The target is ferredoxin-thioredoxin reductase.

Target sequence: MASFEIMIASQPSCQQCRSSKRYLAKNGTPYLETKYKDDSTAQAIAAANNYTAAPVCYVIDKRTGGTLAHWCGFNMFKLRQWVNNYKEEAAR

Starting binder sequence: SYEELLRWIEEWLRALFESEDLDDDERRFLATFMRFFRLAQRLARRARDNGDDEGLEREVREFIEEMAEFMEEFMEELEERRREER

Backbone model:
């Protein structure tokens, strides 16, 4: 069980959302999907960072509830970073 | 060669980006992907020019190959959706 949770706050008809989820799924990396309109955390992050592209993604520390990282849109560097972080924890 | 692979991928992405078959949402995805691909190429070039971190050069090269594979899968997904459209 990983120490963090990857959250994807998605919108309808969104290729960047589909591609983000596909990347994580292809790499066996668990994530939770929310609807952006129902996700006040994603909305706060988007407002604070002027994010204008979907999805809004964020990573939660399961022990503290704190946000470890966030981004918007399809960001293959961030996705790869957190896939690798997951694999490192799973290999322990 | 690796350099030939990079040129092929860049030309392929550019041709796809200019295709008339993409909607605005798909174009935004490709524009984002092209930006990250070019950034990865710059990192690979910098690692090679410095010659002081062979591990970094290998890691960036592997990432670029992963990007190419992901784009092929995206193209397959796109073609499947096009066949299902009415």
């Amino acid at each position: 069980m990983a120490s963090f949770e990857i959250m994807i706050a998605s919108q309808p008809s969104c290729q960047q959302c589909r591609s983000s989820k596909r990347y994580l799924a292809k790499n066996g990396t668990p994530y939770l999907e929310t609807k952006y309109k129902d996700d006040s955390t994603a909305q706060a992050i988007a407002a604070a960072n002027n994010y204008t592209a979907a999805p809004v993604c964020y990573v939660i520390d399961k022990r503290t509830g704190g946000t470890l990282a966030h981004w918007c849109g399809f960001n293959m560097f961030k996705l790869r970073q957190w896939v690798n972080n997951y694999k490192e924890e799973a290999a322990r | 060669s690796y350099e030939e692979l990079l040129r092929w991928i860049e030309e392929w992405l550019r041709a796809l980006f200019e295709s008339e078959d993409l909607d605005d949402d798909e174009r935004r995805f490709l524009a984002t992907f092209m930006r990250f691909f070019r950034l990865a190429q710059r990192l690979a070039r910098r690692a090679r020019d410095n010659g002081d971190d062979e591990g970094l050069e290998r890691e960036v090269r592997e990432f670029i190959e992963e990007m190419a594979e992901f784009m092929e899968e995206f193209m397959e997904e796109l073609e499947e959706r096009r066949r299902e459209e009415r």

All structures and binding effects described here are computational predictions, and none comes from an experiment.

Is binding gained or reduced with F70L in the starting binder? Gained, the prediction says. On the binder's third helix, F70 lies against target S19, R22, Y23 and F74. Leucine keeps F74 and trades the others for M76, while binder E73 gains contact with target R22 and binder E77 hydrogen-bonds to target Q15. A smaller hydrophobic side chain may let the helix settle more comfortably. This variant becomes the parent, the best design so far and the basis for further changes.

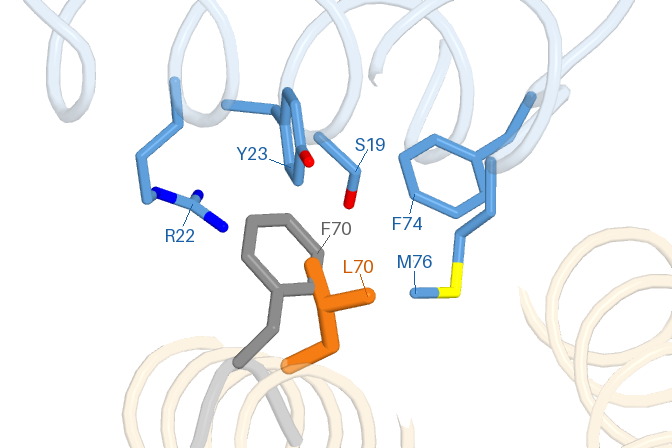
F70L beside target S19, R22, Y23, F74 and M76, with the old side chain gray, the new one orange and target residues blue. The close-ups each come from a single predicted structure, whose polar contacts are dashed; a bond that most other predictions lack is treated as absent in the text.

Is the D25L variant an improvement over the parent? No, it is predicted to be a large step backward. D25, on the binder's second helix, rests against target C14 and Q15, hydrogen-bonds to the Q15 backbone and forms a salt bridge with R18. Leucine can make neither polar interaction, which may explain why the variant has no reliable docked arrangement.

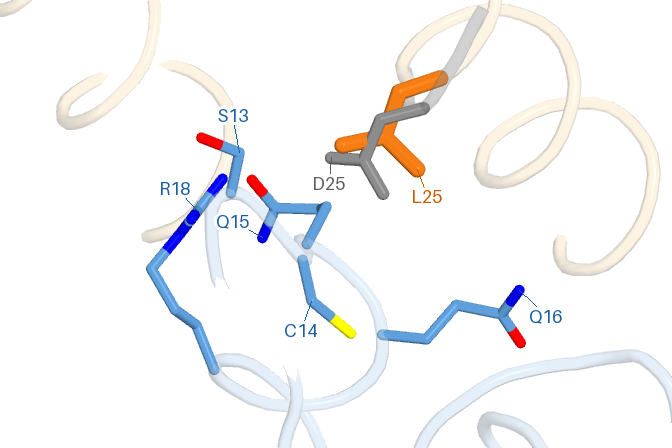
D25L, overlaid on the parent's pose, near target C14, Q15 and R18.

Does T32W weaken or strengthen the binder's association with the target? It weakens it greatly in the model. T32, on the second helix, sits against target F74. With tryptophan there, no convincing complex emerges, probably because the large ring system has too little room.

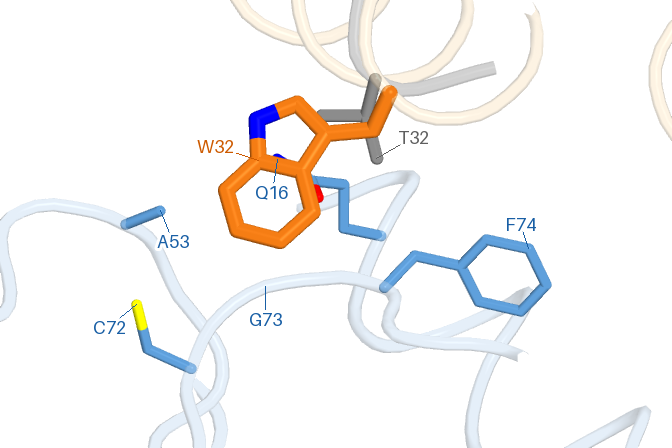
T32W near target Q16, G73 and F74.

If F36A were made, would binding suffer? Yes, predicted binding would suffer badly. The F36 ring extends from the second helix across target N75, M76 and F77. Alanine can neither cover that surface nor offer a side-chain hydrogen bond in exchange, and the binder's placement becomes uncertain.

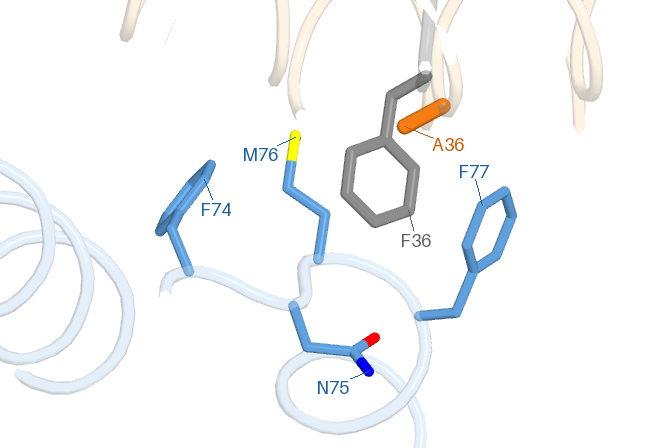
F36A beside target F74, N75, M76 and F77.

Is the E77D variant predicted to be the better binder? Yes, and it becomes the parent. Binder E77, on the third helix, hydrogen-bonds to target Q15 and pairs with R18 and R22. The shorter aspartate gives up R18, keeps the other two and fits against Q15. Binder D25 also loses its salt bridge to R18, and binder R81 loses both a hydrogen bond to Q15 and its closeness to the like-charged R18. A snugger fit and less repulsion may outweigh the lost bonds.

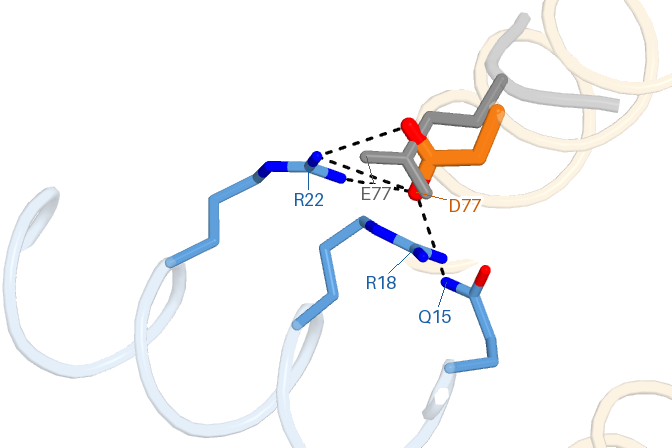
E77D with target Q15, R18 and R22.

Would the F63Y variant bind more weakly than the parent, or more strongly? Probably neither, as the predictions are roughly equal. F63, on the third helix, touches target M76, F77 and R80, whereas tyrosine touches only M76. The contacts do not explain why this costs so little. The parent keeps F63.

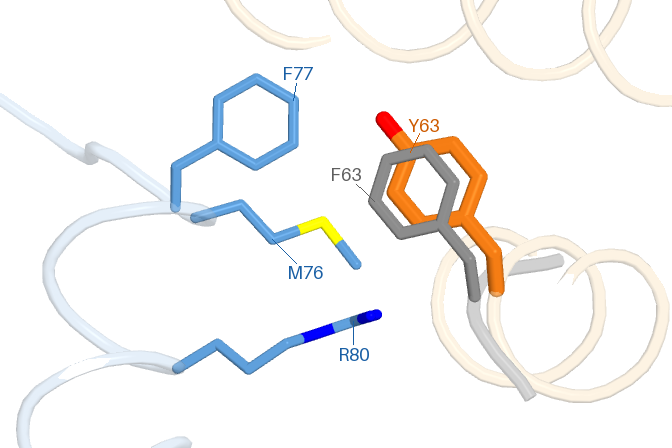
F63Y beside target M76, F77 and R80.

Is binding gained or reduced with R28T? Reduced, by the calculation. At this second-helix position, arginine and threonine both only graze target Q16, but the variant loses the contact between binder T32 and target F74. The effect may be indirect, perhaps because threonine's branched side chain is less suited to a helix.

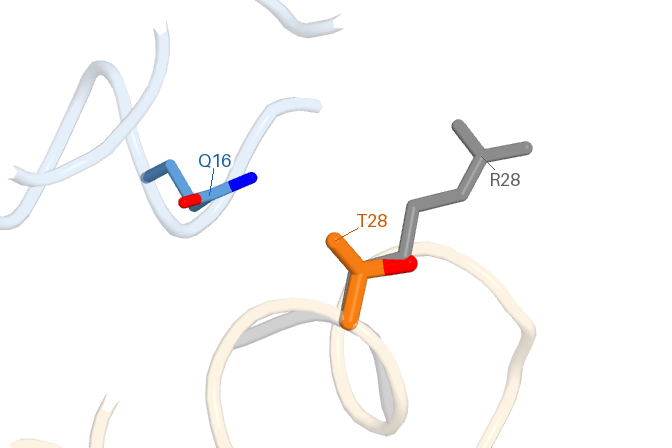
R28T near target Q16.

Is the L70I variant an improvement over the parent? Yes, a predicted improvement, and it is carried forward. Both side chains nestle against target F74 and M76, and the only other difference is that binder E66 loses contact with M76. Isoleucine's shape may suit this hydrophobic patch better, although the contacts alone do not show why.

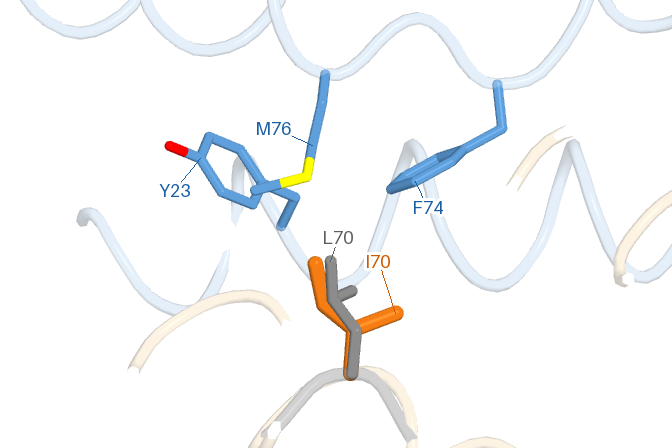
L70I with target Y23, F74 and M76.

Does combining E66R and D77N weaken or strengthen the association? It is predicted to weaken it sharply, leaving no dependable pose. In the parent's third helix, E66 hydrogen-bonds to target Y23 and pairs with R80, while D77 engages target Q15 and R22. Reversing one charge and removing the other plausibly spoils the match to this basic face, but the cost cannot be assigned to either change.

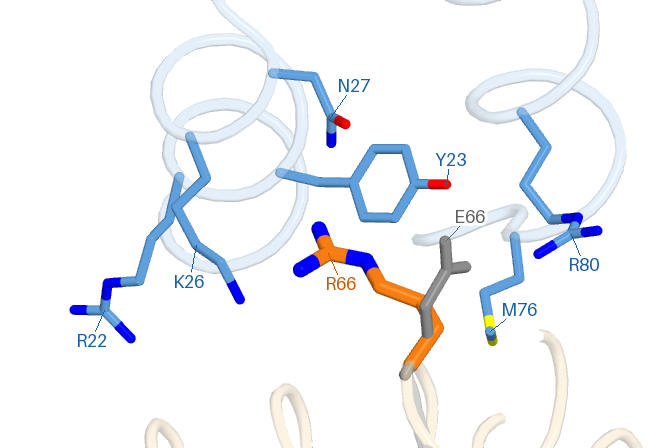
E66R, overlaid on the parent's pose, near target Y23, K26, M76 and R80.

If F36D were made, would binding suffer? Yes, it is expected to. Aspartate keeps the ring's contact with target M76 and hydrogen-bonds to its backbone, but loses N75 and F77. Elsewhere, binder R35 bonds to the target F74 backbone, binder E62 pairs with target R80, and binder E66 regains M76. These gains apparently fall short of replacing the lost aromatic packing, so F36 stays in the parent.

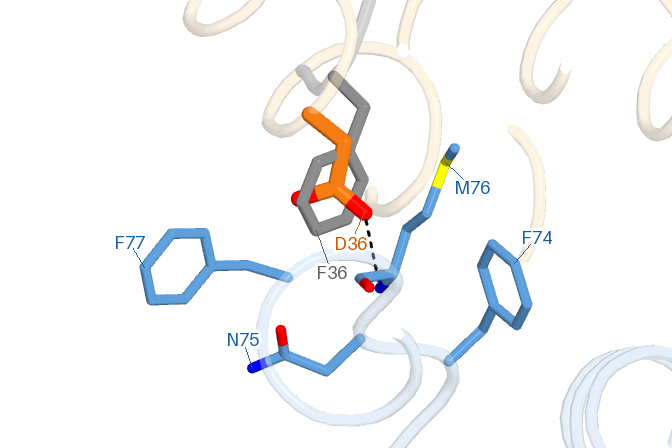
F36D beside target F74, N75, M76 and F77.

Is the E73D variant predicted to be the better binder? No, it is predicted to be worse. Either acid at this third-helix position lies against target R22 and forms a salt bridge with K26. With the shorter one, however, binder E69 loses its own bridge to K26 and binder D77 no longer fits against target Q15. Glutamate's reach may help keep these neighbors in place.

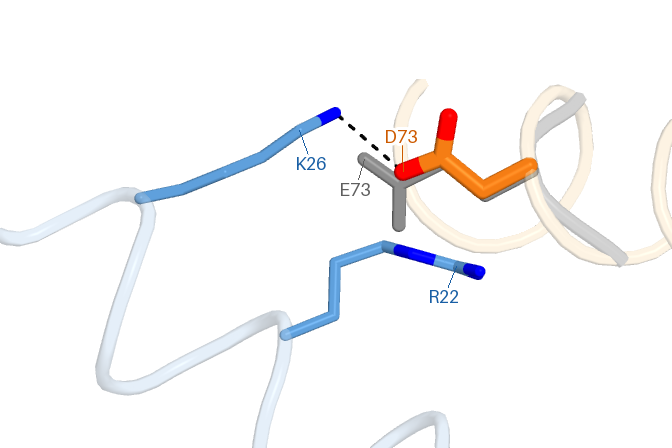
E73D with target R22 and K26.

Would the F36N variant bind more weakly than the parent, or more strongly? More weakly, the model suggests. Asparagine touches target M76 and hydrogen-bonds to the backbones of target F74 and M76, and binder E62 gains a salt bridge with target R80. Like aspartate, it gives up N75 and F77, which points to lost packing as a shared cost.

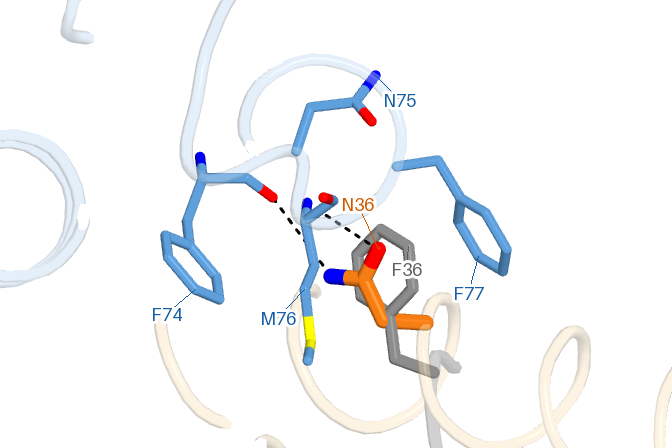
F36N beside target F74, N75, M76 and F77.

Is binding gained or reduced with F36D and F63I together? Gained, according to the prediction, and this variant becomes the parent. D36 again loses target N75 and bonds to the M76 backbone, but now touches both M76 and F77. F63 contacts target M76 and R80 in the preceding parent, and I63 adds F77. Binder L43 also reaches F77, and the bonds from binder R35 and E62 seen with F36D alone return.

Since F36D alone lowers predicted binding, I63 makes the difference in that setting, perhaps by letting the helices close around target F77. F63I is not tested alone, so its independent value is unknown.

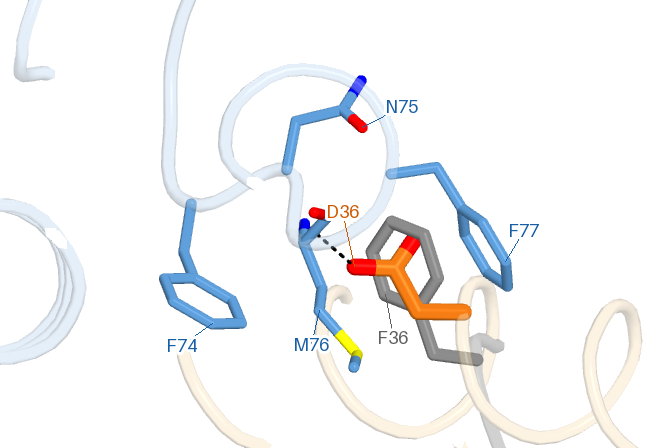
F36D in the double variant, beside target F74, N75, M76 and F77.

Is the variant with T32A and A68N an improvement over the parent? No, it is computed to be on par, and neither change is kept. Binder T32 now hydrogen-bonds to target Q16, and alanine exchanges that bond for contact with target F74. Position 68, on the third helix, has no lasting target contact with either side chain. Position 32 seems to tolerate small residues, though the two changes could mask each other.

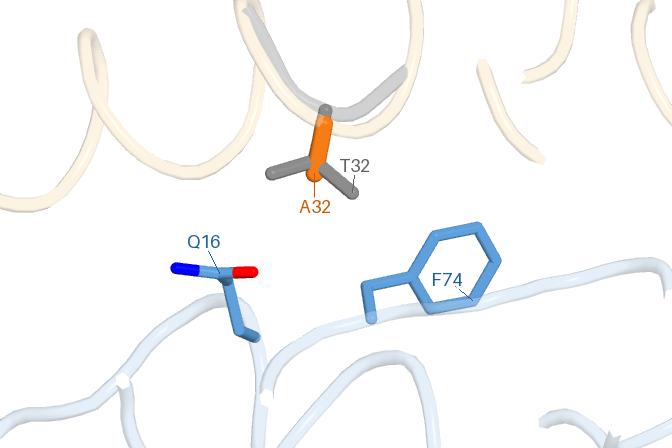
T32A near target Q16 and F74.

Does L39Q weaken or strengthen the association? It does neither in the prediction, so L39 stays. Both side chains reach from the second helix to target F77. Glutamine's methylene groups may supply enough of the packing that leucine provides.

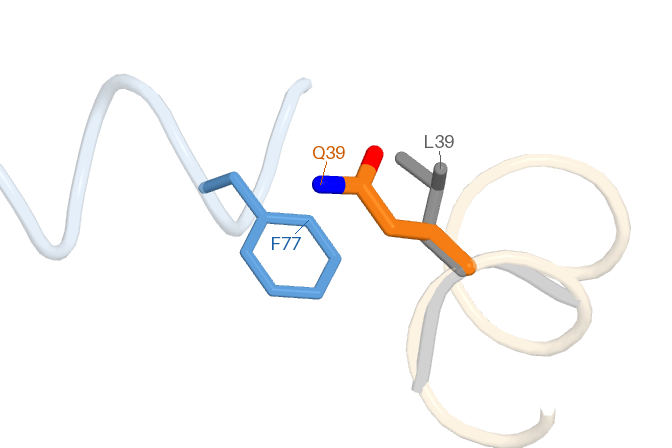
L39Q beside target F77.

If E59K were made, would binding suffer? No, it is expected to hold steady, and the parent keeps E59. This third-helix residue only brushes target R80, whether it is glutamate or lysine. Binder E62 and E66 supply the parent's salt bridges to R80, which may be why reversing this charge matters little.

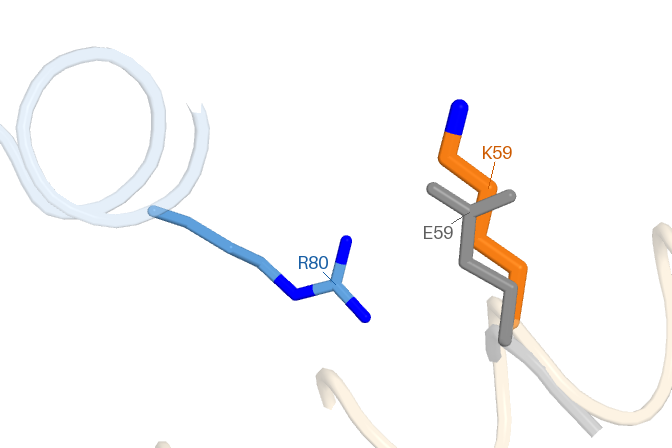
E59K near target R80.

The best design overall carries F36D, F63I, F70I and E77D. It is predicted to bind far better than the starting binder, with a confidently modelled interface.

Final binder sequence: SYEELLRWIEEWLRALFESEDLDDDERRFLATFMRDFRLAQRLARRARDNGDDEGLEREVREIIEEMAEIMEEFMEDLEERRREER

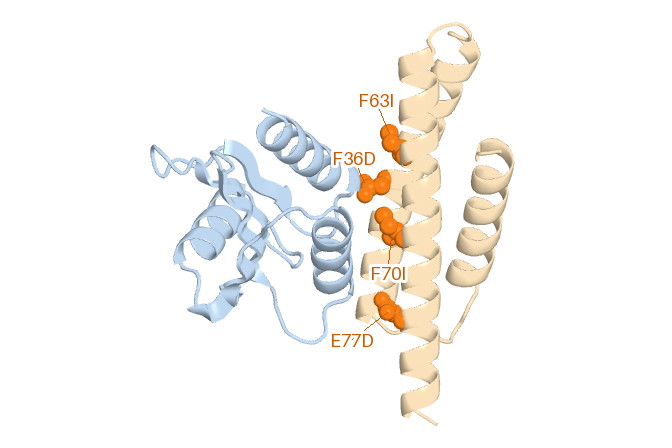
The final complex, with the target pale blue, the binder pale orange and side chains that differ from the start as orange spheres.

The predictions favor a binder that covers target F74, M76 and F77 with well-fitted hydrophobic side chains. Isoleucine is the preferred residue among those tried at binder position 70, and it suits position 63 when paired with D36, which bonds to the target backbone. Binder F29, L39, L43 and M67 complete this packing, although their individual roles are mostly untested.

Around that patch, the predictions favor acids of the right length. Binder D25 bonds to the target Q15 backbone, and binder D77 engages target Q15 and R22. Binder E69 and E73 pair with target K26, while binder E62 and E66 pair with target R80.

They disfavor leucine at binder position 25, threonine at 28, tryptophan at 32, a shorter acid at 73, and the joint loss of the acids at 66 and 77. They also disfavor replacing binder F36 with a small or polar residue unless the packing around target F77 is restored.